Reshaping a nanobody against a Tetrasphaera ACT domain-containing protein

The target was an ACT domain-containing protein from Tetrasphaera, or possibly one domain of it: MAGASGVPGASGVSGTPGQARALVVPQAADDATVLEVRADDRLGLLHELGMTFARAGLSVRSAHIATYAGQTLDTFYLTEFGGRLLEPAKVAQVVAMVIDTCDGHPPA

The starting binder was a nanobody: DVQLQASGGGSVQAGGSLRLSCVASQNTSSFAQLGWYRQVPGSQRERVALIRGDNIHYAGSVEGRFTISRDNAKNSIYLQMNNLKPEDSAVYYCRAVLYRAYWGQGTQVTVSS

Predicted starting complex, target first:
């Protein structure tokens, strides 16, 4: 059964669930925190990521979405309420939330 | 490269207790999220407990009976499981999130009536 490769809680990469990556790109912008997200693409992922940022209390100033060979490489320009850069603790929080979203885990 | 080693599983009668441990290859304070999941054959892994920042979350079926904790000095996270039920029988996996998710190899918990 190949269902594991298509299951939302698992990566589309065979045999290795949880292959999504999320990294802050240091000093990529002066007025936003830049988060690069790489994951297996799936229907509705961008919408779910938008909801994830909203749940984390963040605004998406802009985004770059690139999809190739069933994978997405997205760049998000994020701010906290009031337009400020993300504090380090918020960065860690949103990274964990984004990876859960990409891997199909329910929000906690 | 992060390695997680889970241990502490075993067989116990209903009503008993077990403590699972997971040792990380780096300090557990560096992870954005730490958690325990469990899986029975034929089902998907289900979240049991997690720590993210100062917040701890439990599955409803284990709340009040299980406690997740960490000891950063030992690079470890734990799952204290009390009042175990046959329904808790599963392979338990620890998970740590940094820029991606890392999983332990699992440890079997078997609860008999």

The site comprised a target helix spanning Ala89 to Asp103, the tail after it ending at Ala108, and a strand from Arg21 to Leu23. The nanobody met it with its three binding loops, CDR1 to CDR3, and part of its framework. Numbering is sequential along each chain and follows no antibody scheme. All structures and binding changes were computed, with nothing measured at the bench. Each variant was made by swapping binder residues in the working design, the best one up to that point.

The first variant combined L50I and R52N in CDR2, where Leu50 had rested against target Ala108 and Arg52 against target Gln93. Predicted binding was greatly weakened relative to the starting design. Ile50 made no lasting contact, while Asn52 stayed against target Gln93 and hydrogen-bonded to its backbone. The binder shifted and lost hydrogen bonds to target Asp100 and Pro106, which probably outweighed the new one.

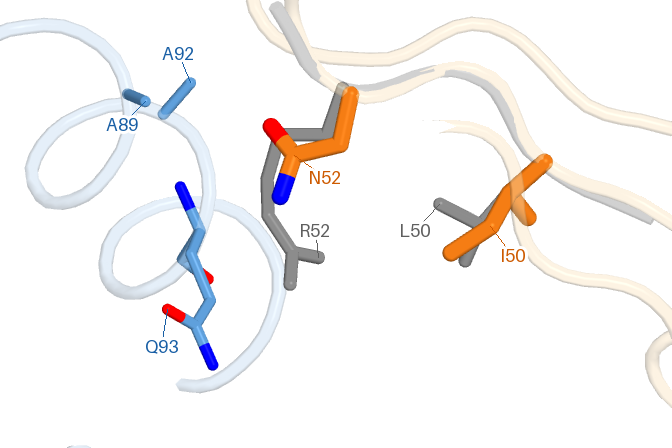
R52N and L50I near target Ala89, Ala92 and Gln93, with the old binder laid onto the new pose, old side chains gray, new ones orange and target residues blue. Here and below, any dashes link polar atoms that lie close in one sampled model; the description keeps to bonds found in a majority of the models.

A32F enlarged a CDR1 alanine that had touched target Ala92. With this swap, the working design was predicted to be outperformed. Phe32 reached both Ala92 and Val95 of the target, so the ring plausibly helped by covering more nonpolar helix surface. As the binder resettled, its Arg52 gained a hydrogen bond to the target Ala108 backbone, though its Arg47 lost a salt bridge to target Asp100. A32F was carried forward.

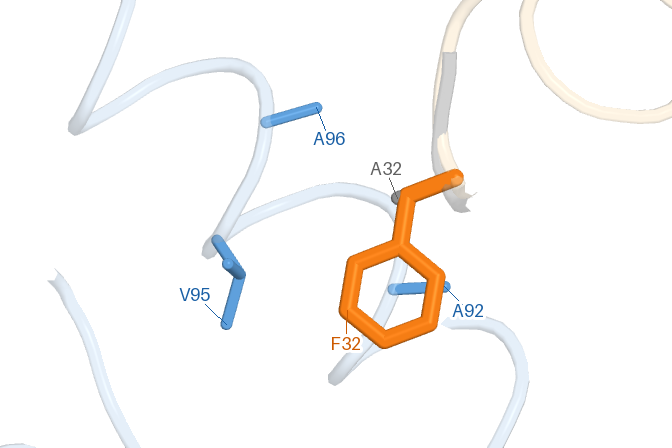
A32F beside target Ala92, Val95 and Ala96.

Next came G53V and V97I. Binder Gly53 had no regular partner, and Val97 in CDR3 had sat against target Ala96 and Ile99. In terms of modelled binding, the pair made the binder inferior to the working design. Val53 reached target Ala89, but Ile97 kept only target Ala96. Lost hydrogen bonds to target Asp100 and Ala108 may explain the decline.

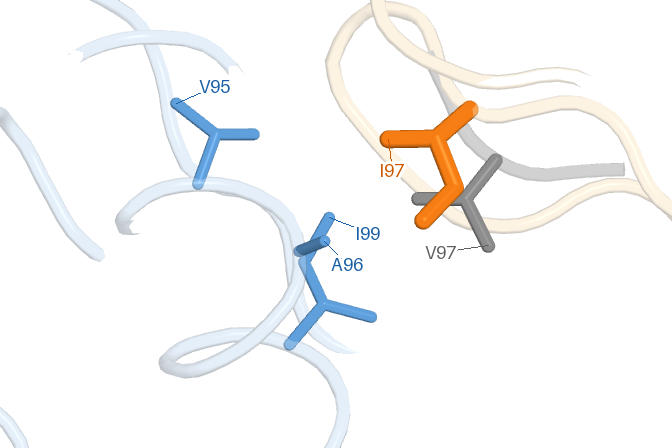
V97I beside target Val95, Ala96 and Ile99.

G53V and V97I were then joined by L50M, at a leucine that by now only grazed target Ala108. This complex was predicted to bind more tightly than that of the working design. The binder shifted, with Val53 on target Ala89, Ile97 on target Ala96 and Ile99, and its Asp54 newly against target Gln93. Only L50M separated this variant from the previous one, so it made the difference in this setting. Yet Met50 hardly touched the target, suggesting an indirect effect. All three swaps were kept.

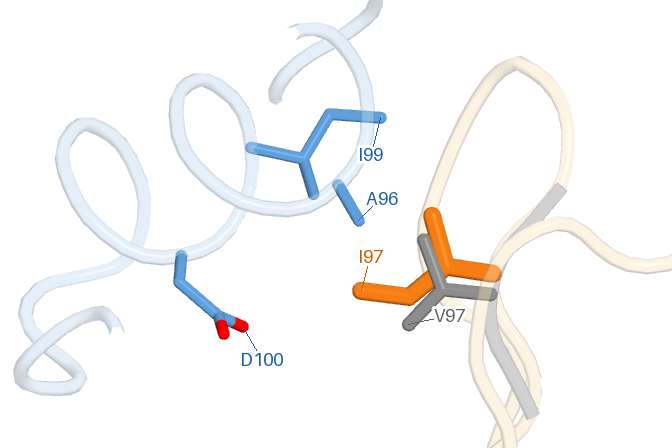
V97I beside target Ala96, Ile99 and Asp100.

Q33E was paired with R100K. Gln33 in CDR1 had lain on target Ala96 and hydrogen-bonded to target Asp100, while Arg100 in CDR3 had leaned on the like-charged target Arg21. The swaps left the predicted hold much looser. Lys100 behaved like the arginine, but Glu33 lost the hydrogen bond, and several contacts with the target's tail vanished. Repulsion between Glu33 and target Asp100 is a reasonable guess, though neither swap was tried alone.

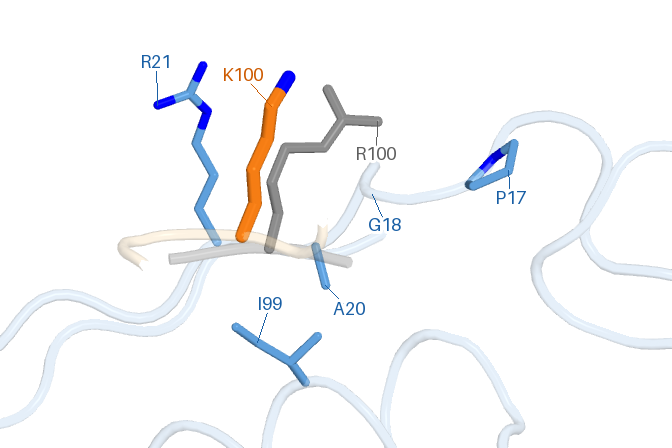
R100K near target Ala20, Arg21 and Ile99.

R52L and N55Q replaced two CDR2 residues that had both hydrogen-bonded to the target Ala108 backbone, with Arg52 also touching target Gln93. The variant lost a great deal of predicted affinity. Leu52 settled on target Ala92 and Gln93, and Gln55 found no stable partner. A leucine side chain cannot hydrogen-bond, and releasing the tail at both positions was probably costly.

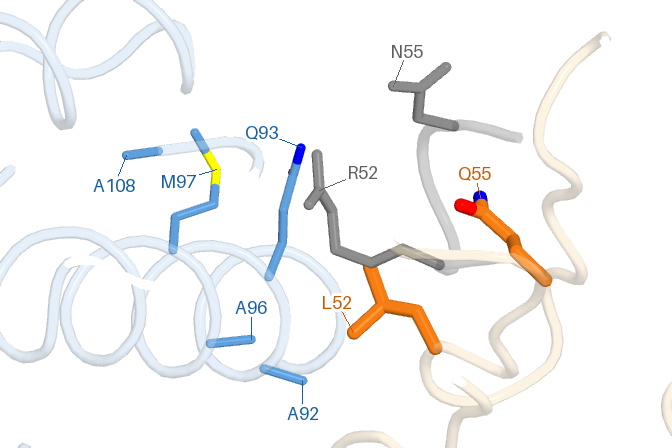
R52L and N55Q near target Ala92, Gln93 and Ala108.

D54S shortened the CDR2 aspartate that had rested on target Gln93. Computed binding was sharply weakened relative to the working design. Ser54 fell out of steady contact, and binder Arg52 lost its bond to the tail. The aspartate may therefore have both touched the helix and helped to position its own loop.

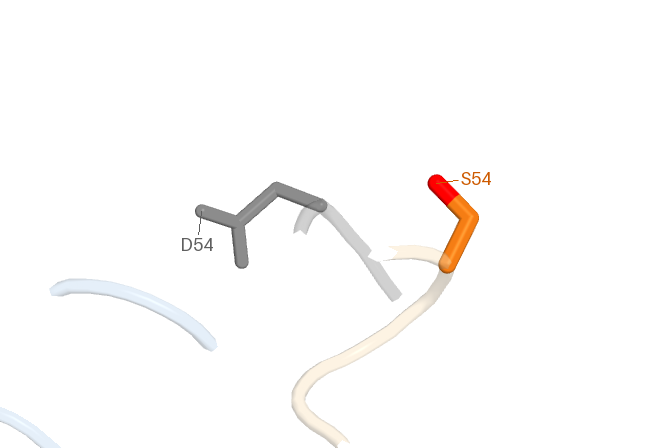
D54S with the old binder laid onto the new pose and no target residue close enough to draw.

L98M, R100L and A101P came together in CDR3. Leu98 and Ala101 had only brushed the target, around its Ile99, while Arg100 had lain against target Arg21. With these swaps made, the working design was expected to remain by far the better binder. Met98 stayed marginal, Leu100 touched target Gln19 and Arg21, and Pro101 met target Gln19 and Ile99, but contacts with target Ala89 and His105 were lost elsewhere. Removing a like-charge pairing was not enough, and proline may have distorted the loop.

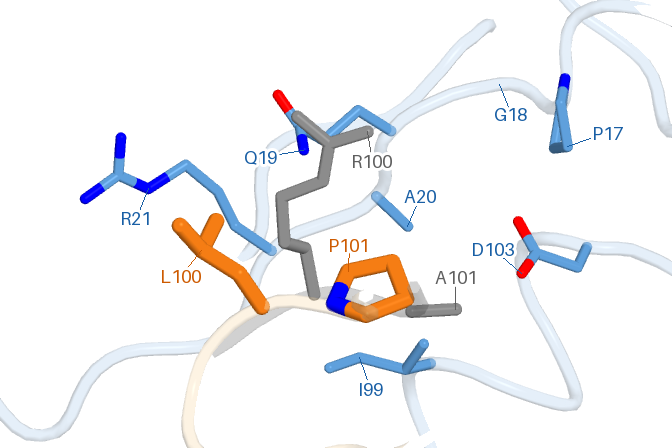
R100L and A101P near target Gln19, Arg21 and Ile99.

F31L and Y99H followed. Binder Phe31 had no consistent target contact, whereas Tyr99 had formed a backbone-to-backbone hydrogen bond with target Ala22 and rested on target Leu23. In predicted binding, the pair made the binder superior to the working design. Leu31 likewise stayed clear, and His99 kept both strand contacts, so the swapped residues' own contacts do not explain the gain. A shift that brought binder Arg52 onto target Met97 and let binder Arg100 hydrogen-bond to target Gln19 may have helped. Both swaps were carried forward.

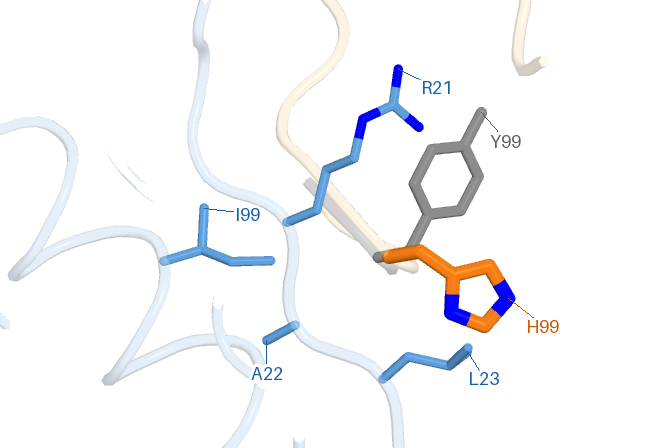
Y99H beside target Arg21, Ala22, Leu23 and Ile99.

F32P and H99Y replaced the ring lying on target Ala92 and Val95 and the histidine on the target strand. The complex was predicted to bind about as tightly as before. Pro32 kept only target Ala92, and Tyr99 preserved the strand contacts. New contacts elsewhere, including a hydrogen bond from binder Tyr37 to target His105, perhaps compensated. The working design stayed unchanged.

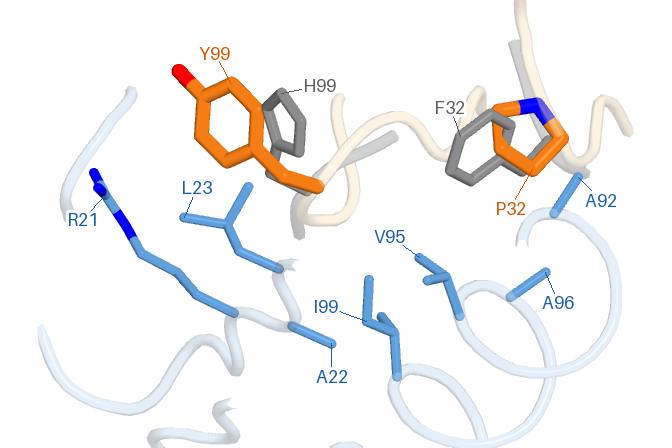
H99Y and F32P with target Ala22, Leu23, Ala92 and Val95.

Q33I, R52T and H99R altered all three loops. Gln33 had bonded to target Asp100, Arg52 had linked target Met97 and Ala108, and His99 had paired with the strand. The swaps left the computed hold far looser. No reliable placement of the binder emerged, so contacts cannot explain the result or single out a swap.

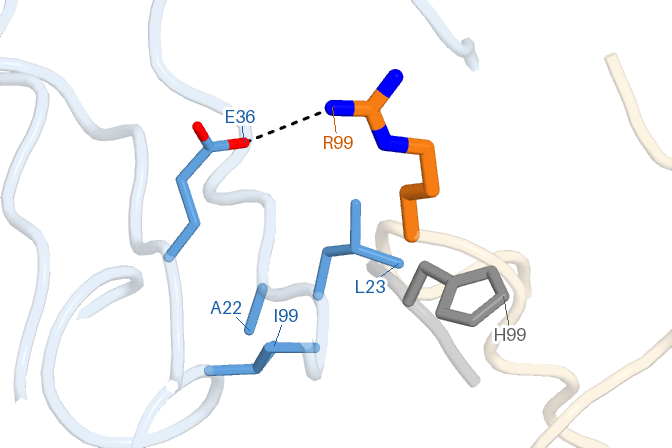
H99R with target Ala22, Leu23, Glu36 and Ile99.

F32P and H99Y returned alongside A101G, at an alanine that had skimmed target Gln19, Ala20, Ile99 and Asp103. This variant lost much of its predicted affinity. Pro32 and Tyr99 made the same contacts as in their earlier pairing, and Gly101 lightly touched target Ala20 and Ile99. Because that pair had been neutral, the loss pointed to A101G in this background, perhaps because glycine made CDR3 too flexible.

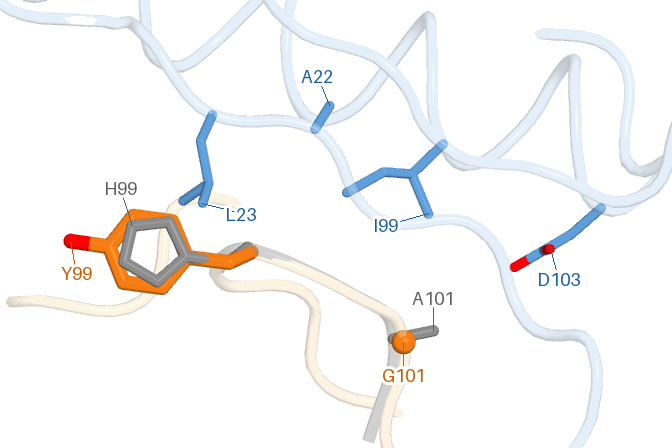
H99Y and A101G near target Ala22, Leu23, Ile99 and Asp103.

D54Q and R100Y changed two hydrogen-bonding residues, Asp54 having bonded to target Gln93 and Arg100 to target Gln19. The prediction was for much weaker binding than the working design's. Tyr100 spread over target Gln19 to Arg21 and bonded to target Arg38, but Gln54 disengaged, and binder Arg52 lost both its partners. Disruption of CDR2 seemingly outweighed anything the tyrosine added.

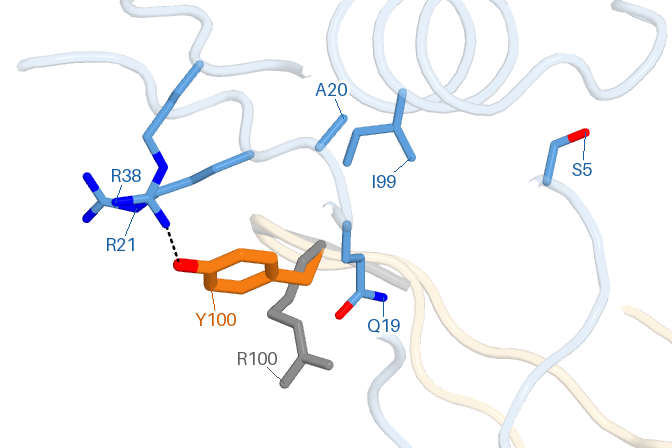
R100Y near target Gln19, Ala20, Arg21 and Arg38.

M50L, D54G and H99Y were tried together. Met50 had grazed target Ala108, Asp54 had held target Gln93, and His99 had lain along the strand. Against this variant, the working design was predicted to be much the better binder. Tyr99 kept the strand contacts, but neither Leu50 nor Gly54 engaged, and hydrogen bonds to target Asp100 and Ala108 disappeared. Losing the aspartate may again have mattered, as may losing the methionine.

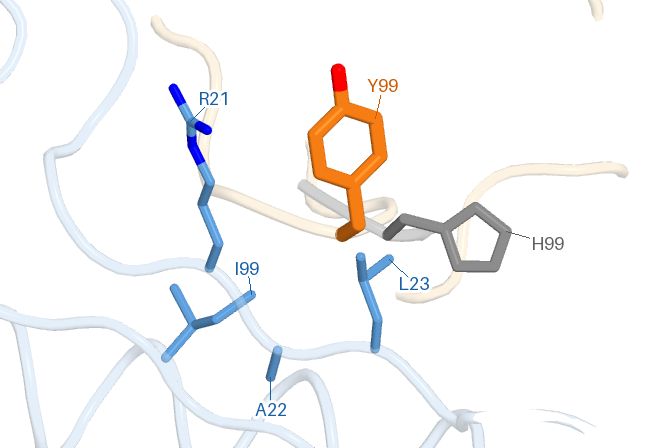
H99Y beside target Arg21, Ala22, Leu23 and Ile99.

Another variant combined Q33L, R95Y and H99Y. Arg95 in CDR3 had formed salt bridges with target Asp100 and Asp103, Gln33 had bonded to the first of these, and His99 had held the strand. In modelled binding, the result was far inferior to the working design. Leu33 lay on target Ala96 and Asp100, Tyr95 hydrogen-bonded to that aspartate, and Tyr99 left the strand as the binder moved. One neutral hydrogen bond was probably a poor substitute for two salt bridges.

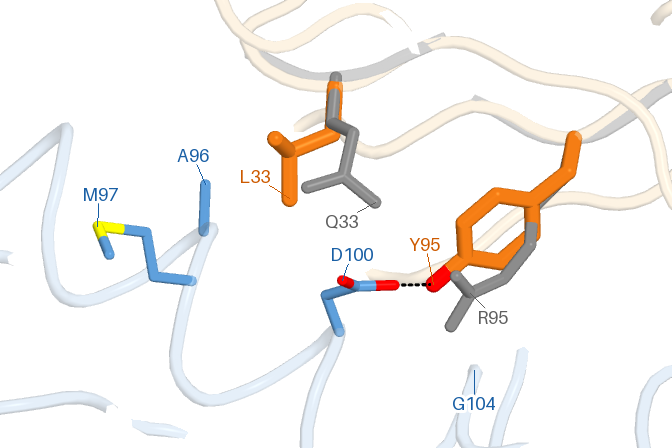
R95Y and Q33L near target Ala96, Asp100 and Gly104, with the old binder laid onto the new pose.

R52K kept the positive charge of the arginine that had touched target Met97 and bonded to the target Ala108 backbone. The complex was predicted to bind far less tightly. Lys52 touched target Ala108 without the hydrogen bond, and binder Gln33 and Asp54 lost theirs too. Charge alone apparently could not replace arginine's flat guanidinium group and its several hydrogen-bond donors.

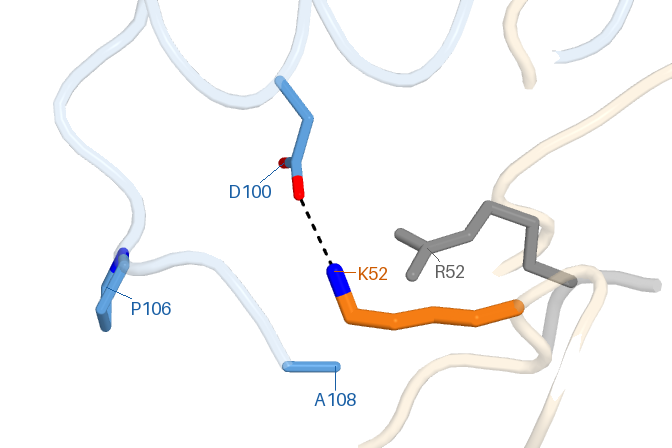
R52K near target Asp100, Pro106 and Ala108, with the old binder laid onto the new pose.

R95F put an aromatic ring in place of the arginine bridging target Asp100 and Asp103. It left the expected hold much looser than the working design's. The binder's position was too uncertain to read contacts from, but phenylalanine presumably left the two acids without a charged partner at this spot.

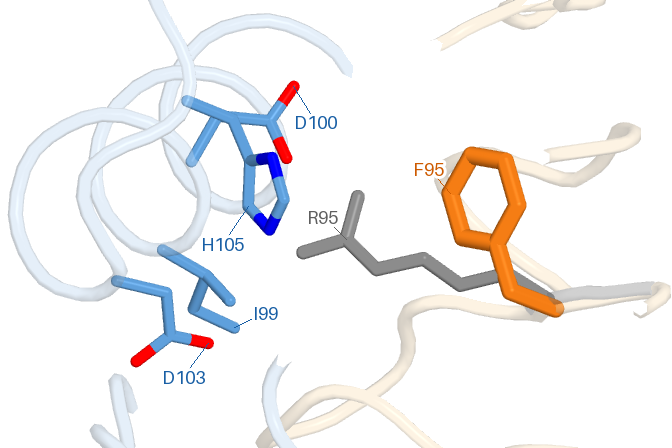
R95F near target Ile99, Asp100, Asp103 and His105, with the variant laid onto the earlier design's pose.

Q33L alone replaced the glutamine that had touched target Ala96 and bonded to target Asp100. The variant suffered a large loss of predicted affinity. Leu33 touched both residues but made no hydrogen bond, and binder Arg47 and Arg52 lost their bonds to the tail. A nonpolar side chain probably covered the target's carboxylate without satisfying it.

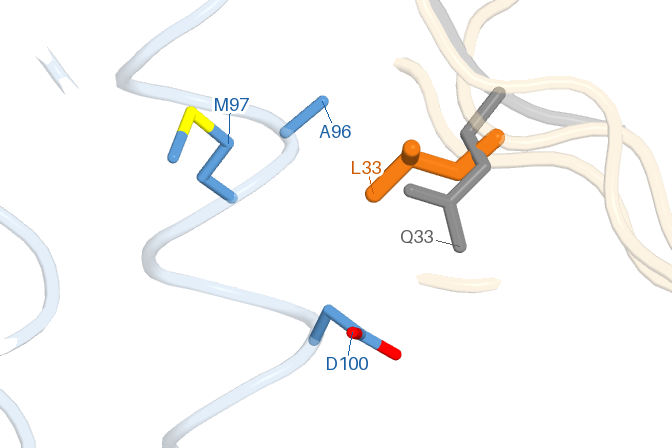
Q33L near target Ala96, Met97 and Asp100, with the old binder laid onto the new pose.

F32P was paired with D54N. Phe32 had covered target Ala92 and Val95, and Asp54 had bonded to target Gln93. Predicted binding was weakened relative to the working design. Pro32 kept only target Ala92 and Asn54 made no lasting contact, although binder Arg52 gained a salt bridge to target Asp100. Since proline had been tolerated in another pairing, D54N was the likelier cause, though it was not isolated.

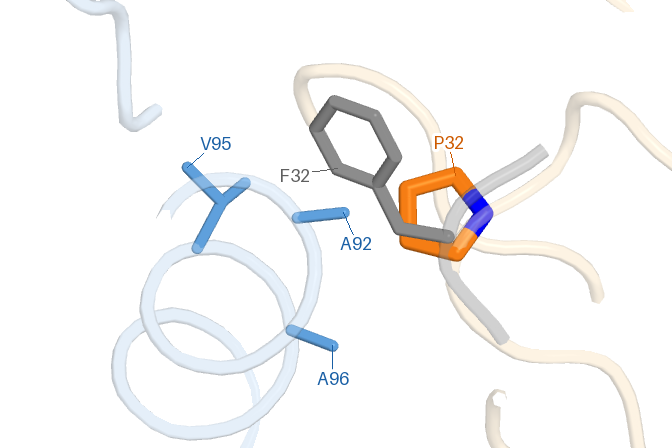
F32P beside target Ala92, Val95 and Ala96.

The best design overall carried F31L, A32F, L50M, G53V, V97I and Y99H, and was predicted to bind far better than the start: DVQLQASGGGSVQAGGSLRLSCVASQNTSSLFQLGWYRQVPGSQRERVAMIRVDNIHYAGSVEGRFTISRDNAKNSIYLQMNNLKPEDSAVYYCRAILHRAYWGQGTQVTVSS

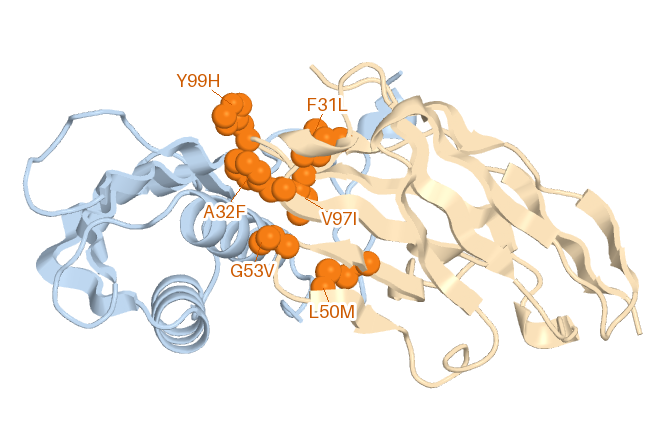
The whole final complex, with the target pale blue, the binder pale orange and side chains that differ from the start as orange spheres.

The predictions favor a binder that meets the target's acidic Asp100 and Asp103 with positive charge and hydrogen-bond donors. Binder Arg95 bridged both, while Gln33 and framework Arg47 engaged target Asp100 in the final complex. They also favor holding the target's tail, through binder Arg52 and Asn55 at the target Ala108 backbone, and keeping binder Asp54 against target Gln93.

Around that polar center, they favor nonpolar cover for the helix, supplied by binder Phe32 over target Ala92 and Val95 and by binder Ile97 over target Ala96 and Ile99. Binder Ile97 and Val53 were favored only in company with Met50. At binder position 99, either histidine or tyrosine could maintain the backbone pairing with the target strand.

The changes the predictions disfavor in the binder are acidic or nonpolar residues at 33, aromatic residues at 95, and glycine or possibly proline at 101. Every variant that replaced binder Arg52 or Asp54 fared worse, even with close relatives such as lysine or asparagine. So did every variant replacing binder Arg100, despite its like-charged neighbor on the target, although that residue was never swapped alone.